# Binder Changes on a Kordia DUF1842 Protein, Worked Through

The target is a DUF1842 domain-containing protein from Kordia; the sequence shown may be one domain of it. The binder is a three-helix minibinder of 66 residues. Every structure and every outcome here comes from computation, and none has been measured in a laboratory.

Target sequence: MSTLIIRGTMGSTVNLNSPIVNFNLTADPETHKVHGSVEITLGNPGDKPYKGNVTGTLYATGFKQFVKVISLNGYIPSNNPITPIEFGFNANMGLEADGEGVAGFNFKGQHFEELPVTYKIMEL

Starting binder sequence: DEFEELLRRAKSSDSRIAAFFREAMIPYEKALREARSGDDSPEEIEHYEFSRRFFIRILKKALAEQ

The predicted pose of the binder on its target:
Amino acid sequence: MSTLIIRGTMGSTVNLNSPIVNFNLTADPETHKVHGSVEITLGNPGDKPYKGNVTGTLYATGFKQFVKVISLNGYIPSNNPITPIEFGFNANMGLEADGEGVAGFNFKGQHFEELPVTYKIMEL
Amino acid sequence: DEFEELLRRAKSSDSRIAAFFREAMIPYEKALREARSGDDSPEEIEHYEFSRRFFIRILKKALAEQ
């Protein structure tokens, strides 16, 4: 079984205040384990991106609309380099066959749902 | 219970759909039951509730496409 590289974005460019999550994930289809990194931009003017590592689970669904579902969680460091604070992050996304999907996430006490996903998968 | 009704409909249509969502929901339902008596943070509880709502939403979409 080949390792999967799953890269993409949660969020909408149509909404200027939409959060954006760029993700770069490695998934093992046999163990269902996922790990990787995210870059989170919360849509506030002047706010720097948050970058951190995540782990999670890949589900291959066996049904047509969502070929994969991915759950992610992690602790993301503050984007202020002086502060040692970390923030909890969790997300769920459903990936459709055509490189599109839907997701939601929680971060810094904010909750976002119904975010569009665009992604690509590479087999190694 | 909306989730159980949706699972019943899924089982009648495609038992693999029902099995998938039953299995995916187990850890979140367990965590929510245990959170009432534990020290879980508000963020952890919100995560479990979000995941439960997310899987219900995905199940609804899967059934609408049948």

The starting design has no settled position on the target: the modelling does not place it dependably, so its contacts cannot be read. Each trial below changes the running best, and its changes are kept only if the result becomes the new running best.

## Trial 1: A19G + K61A

Problem: Binder position 19 is in helix 2 and position 61 in helix 3. What happens when A19 becomes glycine and K61 becomes alanine?

Solution: The pair is strongly favored by the calculation and becomes the running best. The binder now has a readable placement, with A61 against target F66, while G19 has no lasting contact. A small nonpolar residue plausibly suits the space beside that aromatic ring better than a long charged lysine, but the two changes are not separated.

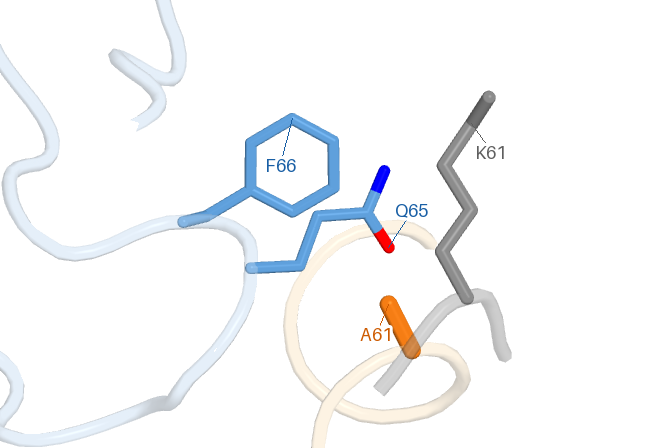
K61A in close-up, with the old side chain gray, the new one orange, and target residues Q65 and F66 blue. Here and below, any dashes link polar atoms that lie close in one sampled model; some don't hold up in repeat predictions, and the text doesn't count them.

## Trial 2: H47F + A62F

Problem: Both positions are in helix 3. Does the binder gain from phenylalanine at each?

Solution: This pair is strongly disfavored by the calculation, so H47 and A62 stay. F47 touches target N90, as H47 did, and F62 still meets target F63. Nearby, binder R16 loses its hydrogen bond to the backbone of target G62, and F20 loses target V69. The bulk of F62 may disturb this neighborhood, though the pair alone cannot prove it.

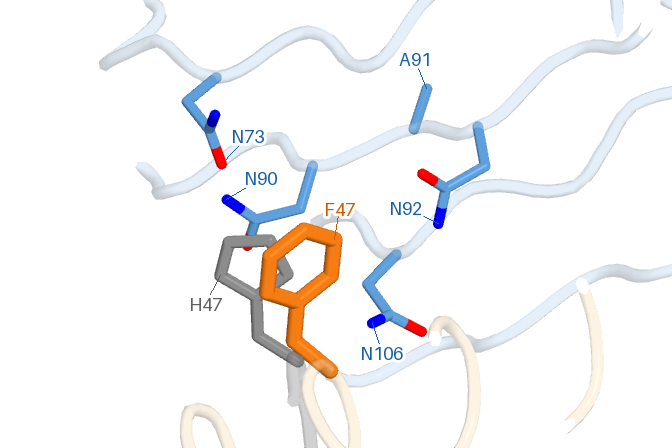
H47F in close-up, with target residues N73, N90, A91, N92 and N106.

## Trial 3: S15H + E46G + H47F

Problem: H47F returns, now with S15H in helix 2 and E46G near the start of helix 3. Does the new company matter?

Solution: The calculation is neutral, ranking the trio about level with the running best, which stays unchanged. The contacts agree: position 15 touches nothing lasting, position 46 only grazes target N106, and position 47 remains on target N90.

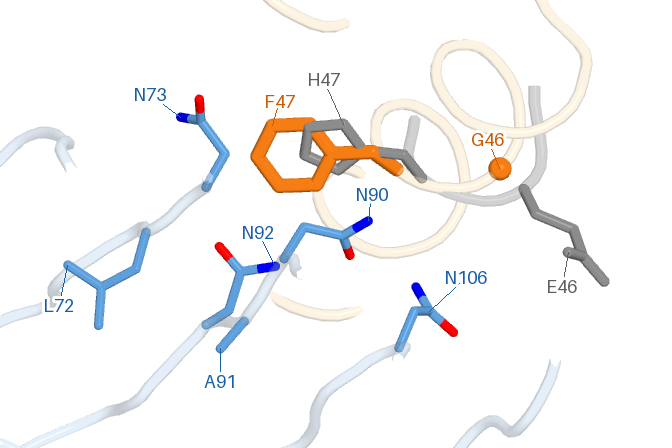
H47F and E46G in close-up, with target residues L72, N73, N90, A91, N92 and N106.

## Trial 4: M25L + H47F + F54L

Problem: H47F is now joined by M25L in helix 2 and F54L in helix 3. How does this trio fare?

Solution: It is favored by the calculation, and all three changes carry forward. F47 now reaches target N90, A91, F105, N106 and H111, a surface where an aromatic, nonpolar side chain plausibly fits better than histidine. L54 keeps target N92 and M93 but gives up G94, V102 and A103. Binder Y28 gains a hydrogen bond to target N92, and the backbone of E43 gains one to target N106. Credit belongs to the trio, since H47F brought no gain in its earlier combinations.

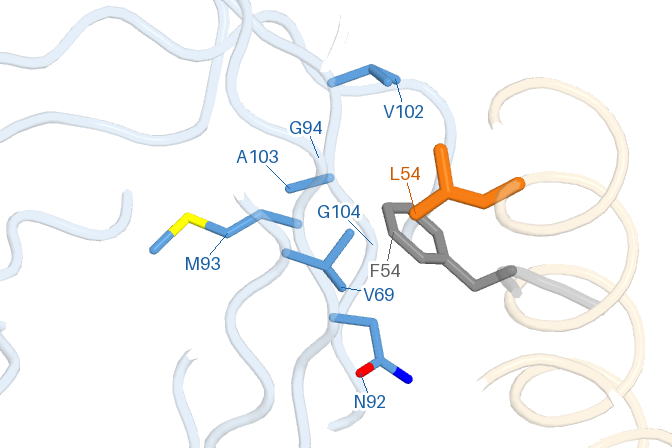
F54L in close-up, with target residues V69, N92, M93, G94, V102, A103 and G104.

## Trial 5: F20Y + A61G

Problem: F20, in helix 2, gains a hydroxyl group, while A61 loses its methyl group. Can the interface accommodate both?

Solution: The pair is strongly disfavored by the calculation, and F20 and A61 remain. Y20 keeps target Y59, T61 and F63 but loses V69; G61 loses its contact with target F66. Less nonpolar contact is a plausible reason, shared between the two positions.

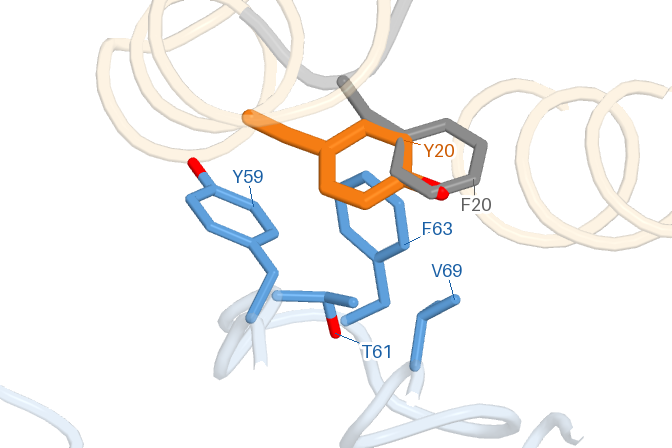
F20Y in close-up, with target residues Y59, T61, F63 and V69.

## Trial 6: F20W + F50G

Problem: What if F20 becomes the larger tryptophan while F50, in helix 3, is cut back to glycine?

Solution: Again the calculation strongly disfavors the result, and neither change is kept. W20 holds target Y59, F63 and V69 but not T61. F50 had lain against target A103, G104, H111, E113 and E114; G50 has only faint contact with H111 and E113. Losing the whole side chain at 50 is a likely cost, but the part played by W20 is unresolved.

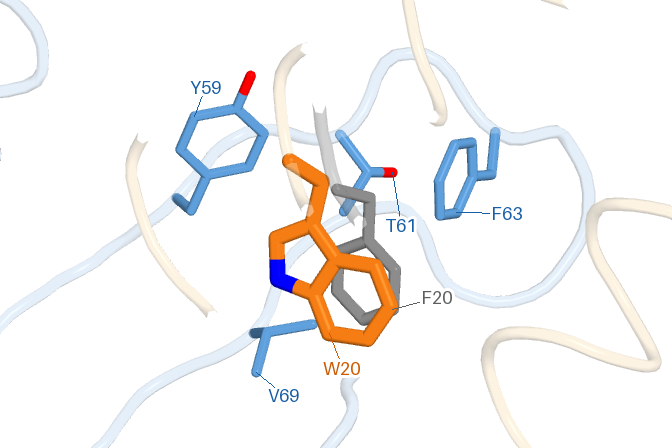
F20W in close-up, with target residues Y59, T61, F63 and V69.

## Trial 7: E23V + F50R

Problem: Could arginine at 50 serve where phenylalanine was, with E23 in helix 2 changed to valine?

Solution: The pair is strongly disfavored by the calculation, leaving the running best intact. V23 still touches target Y59, as E23 did. R50 gains hydrogen bonds to target N90, N92 and N106, yet Y28 loses its bond to N92 and the backbone of E43 loses its bond to N106. New polar contacts apparently do not repay what is lost, including the aromatic ring at 50.

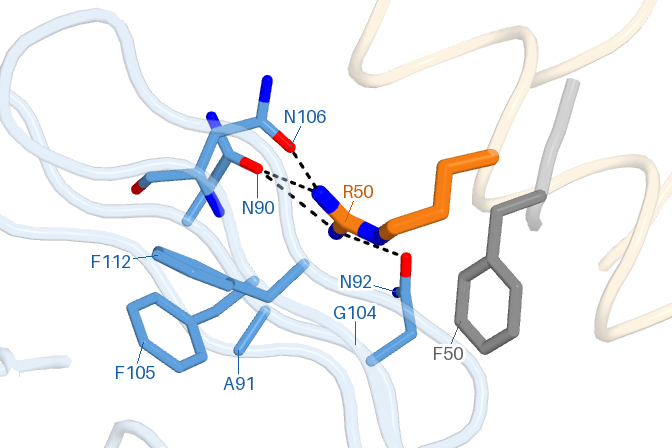
F50R in close-up, with target residues N90, A91, N92, G104, F105, N106 and F112.

## Trial 8: S15H + E46G

Problem: These two changes appeared together before, alongside H47F. What do they do now that F47 and L54 are in place?

Solution: They are favored by the calculation and join the running best. E46 had rested against target H111; G46 instead makes a hydrogen bond to it through its own backbone. R53 gains a salt bridge with target E114, and F55 reaches target Y59. H15 has no lasting contact, so E46G is the likelier contributor, though it was not tried alone.

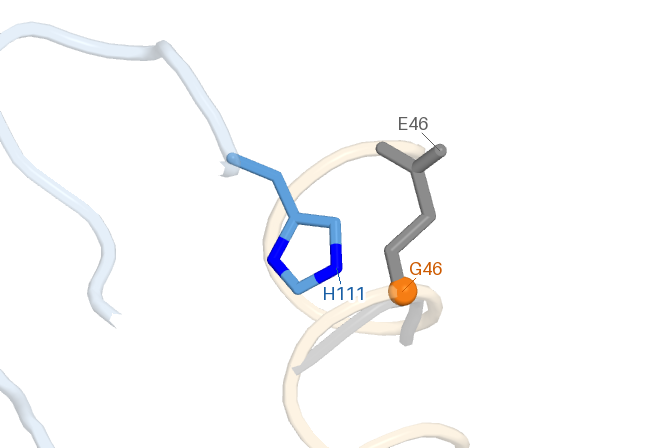
E46G in close-up, with target residue H111.

## Trial 9: F20E + E43L

Problem: One change puts a charge at 20; the other removes one at 43, at the start of helix 3. What is the net effect?

Solution: The net effect is strongly disfavored by the calculation, and both changes are dropped. L43 keeps its backbone hydrogen bond to target N106 and adds contacts with N106, Q110 and H111. E20, however, loses target Y59, F63 and V69 entirely. A charged side chain is a poor substitute for phenylalanine on such a surface, which probably outweighs the gains at 43.

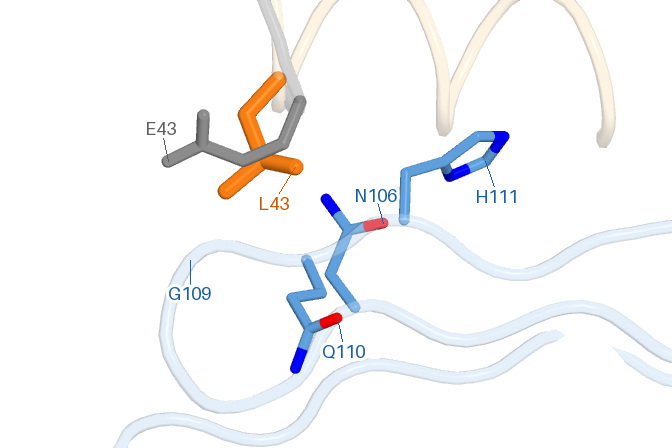
E43L in close-up, with target residues N106, G109, Q110 and H111.

## Trial 10: A18I + E43A + F55H

Problem: A18 is in helix 2, E43 and F55 in helix 3. Can the binder take a larger residue at 18, a smaller one at 43 and a more polar one at 55?

Solution: The trio is strongly disfavored by the calculation and is not kept. I18 gains target F63, but F20 loses both F63 and V69. A43 keeps the backbone bond to target N106 and trades G109 for Q110. H55 loses target Y59, V69 and N92, plausibly because histidine is more polar than phenylalanine. The separate costs remain unknown.

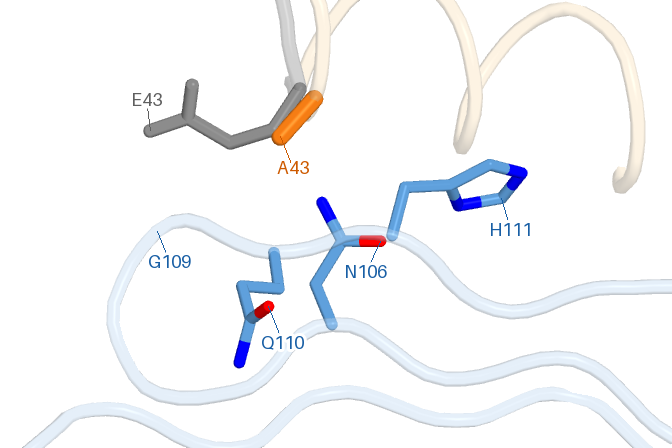
E43A in close-up, with target residues N106, G109, Q110 and H111.

## Trial 11: F47I + F55H + A62V

Problem: Three helix 3 positions change together. Does the binder hold its place?

Solution: It does not; the trio is strongly disfavored by the calculation, and the modelled placement is no longer dependable. Before the change, F47 spanned target N90, A91, F105, N106 and H111, F55 met Y59, V69 and N92, and A62 met F63. Replacing two aromatic residues may weaken that surface, but no new contacts can be read to test the idea.

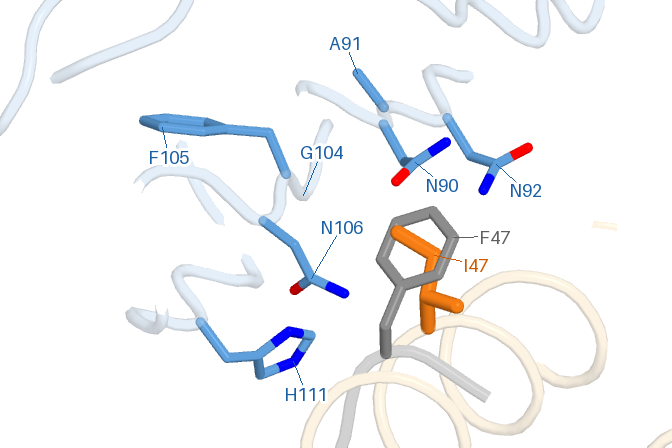
F47I in close-up, with target residues N90, A91, N92, G104, F105, N106 and H111.

## Trial 12: F47N + R57H + E65S

Problem: All three positions are in helix 3. What follows when an aromatic residue and two charged ones are replaced by N47, H57 and S65?

Solution: The set is strongly disfavored by the calculation, with no dependable placement, so the old residues stay. F47 had supplied broad contact, R57 a salt bridge with target E114, and E65 hydrogen bonds to the backbone of target K64 and Q65. Asparagine lacks phenylalanine's nonpolar ring, a plausible part of the loss, but the three effects cannot be divided.

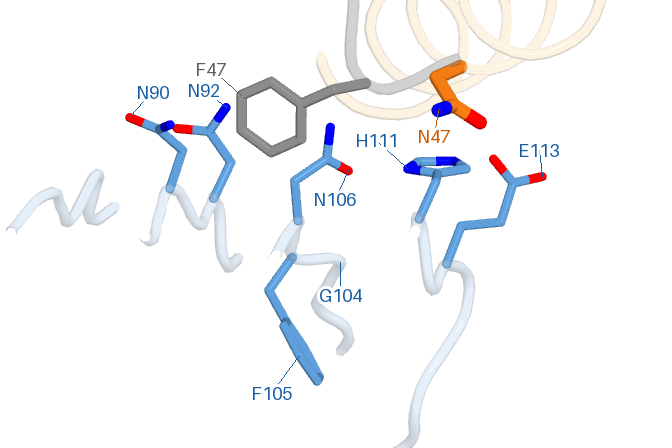
F47N, with the variant laid onto the earlier design's pose, and target residues N90, N92, G104, F105, N106, H111 and E113.

## Trial 13: R36E + A62F

Problem: A62F returns, paired with a charge reversal at R36 in helix 2. Is it better tolerated here?

Solution: This version is also strongly disfavored by the calculation, and A62 remains. Position 36 has no lasting target contact before or after. F62 still meets target F63, but R16 loses its bond to the G62 backbone, and I17 and F20 lose F63. Crowding by the larger side chain is a reasonable suspicion.

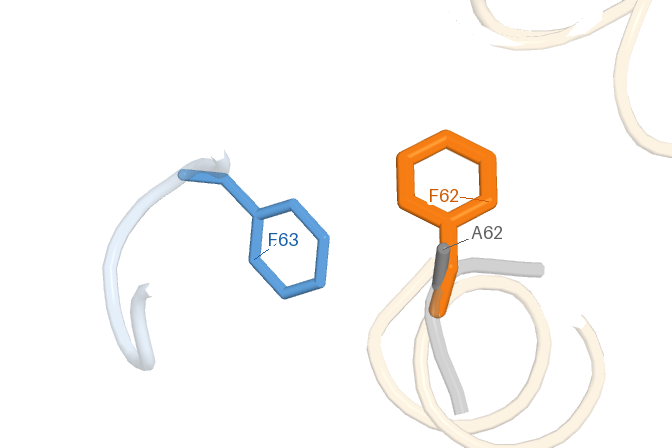
A62F in close-up, with target residue F63.

## Trial 14: A18I + S51V

Problem: A18 is in helix 2 and S51 in helix 3. Do branched, nonpolar side chains help at both?

Solution: They are strongly disfavored by the calculation together, and the placement becomes unreliable. S51 had a hydrogen bond to target N92, which valine's side chain cannot make. That may contribute, but A18I changed too.

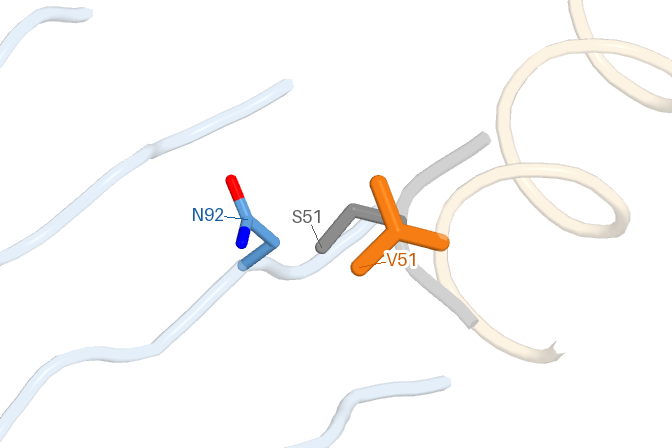
S51V in close-up, with target residue N92.

## Trial 15: E43Y + S51D + E65D

Problem: What if position 43 becomes aromatic, 51 becomes acidic, and 65 keeps its charge on a shorter side chain?

Solution: The trio is strongly disfavored by the calculation, and the binder shifts on the target. Y43 loses the backbone bond to target N106, and D65 loses the bonds to the backbone of K64 and Q65. D51 sits near target E113 and E114, where like charges probably repel. The shift prevents assigning the loss to one change.

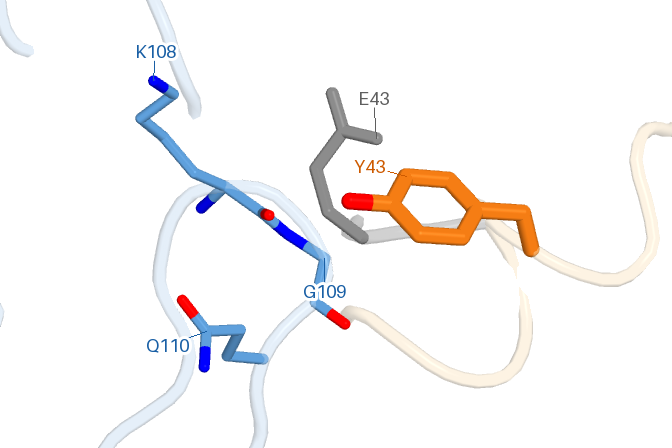
E43Y, with the old binder laid onto the new pose, and target residues K108, G109 and Q110.

## Trial 16: S51V + A62F

Problem: Two changes already seen in other pairs now meet in helix 3. How do they combine?

Solution: The combination is strongly disfavored by the calculation, and S51 and A62 are retained. Its placement is too uncertain to show new contacts. The loss of serine's polar group and the added bulk at 62 both remain plausible causes.

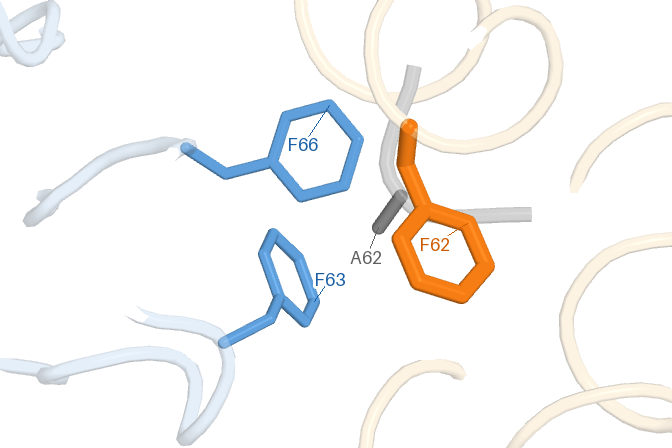
A62F in close-up, with target residues F63 and F66.

## Trial 17: A24I + A62F

Problem: A24 in helix 2 becomes isoleucine while A62 again becomes phenylalanine. Can the two larger residues be accommodated?

Solution: The pair is strongly disfavored by the calculation, so neither is adopted. I24 keeps target Y59 and F62 keeps F63, but R16 loses its bond to the G62 backbone, and F20 exchanges F63 and V69 for T61. Added bulk may displace these neighbors, though which residue does more is unclear.

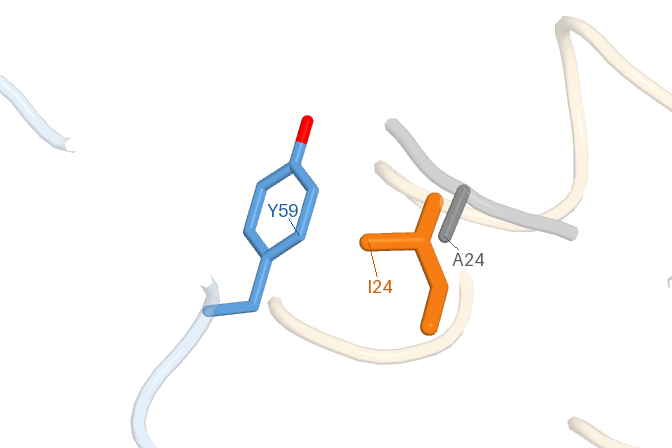
A24I in close-up, with target residue Y59.

## The Overall Best

The overall best is the running best from trial 8: the starting design with S15H, A19G, M25L, E46G, H47F, F54L and K61A. It is strongly favored over the start by the calculation, and its predicted placement is confident.

Final binder sequence: DEFEELLRRAKSSDHRIAGFFREALIPYEKALREARSGDDSPEEIGFYEFSRRLFIRILKAALAEQ

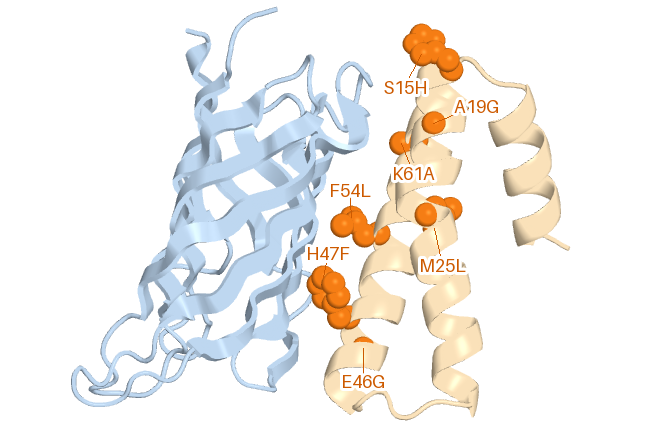
The whole final complex, with the target pale blue, the binder pale orange, and side chains that differ from the start shown as orange spheres.

## What This Target Wants from a Binder

The predictions favor a nonpolar core from helices 2 and 3. Binder F20, F55 and I58 cover target Y59, F63, V69 and nearby residues, while F47 and F50 cover the strands around A91, A103 and F105. Phenylalanine is the preferred choice at 20, 47, 50 and 55 among the residues tried, although every replacement was tested in company. Even the aromatic substitutes at 20 came in disfavored combinations.

Close to target F63 and F66, the predictions favor small residues: alanine at 61 and 62. Every combination with a larger residue at 62 that lost ground also carried another change, so crowding there is a strong suspicion rather than an isolated result.

Polar groups have specific places around this core. The favored design keeps serine at 51 for target N92, R16 for the G62 backbone, and E65 for the K64 and Q65 backbone. R53 and R57 face the acidic pair E113 and E114, so positive charge makes sense there and added negative charge is best avoided. At 43 and 46, backbone hydrogen bonds to N106 and H111 matter more clearly than any particular side chain.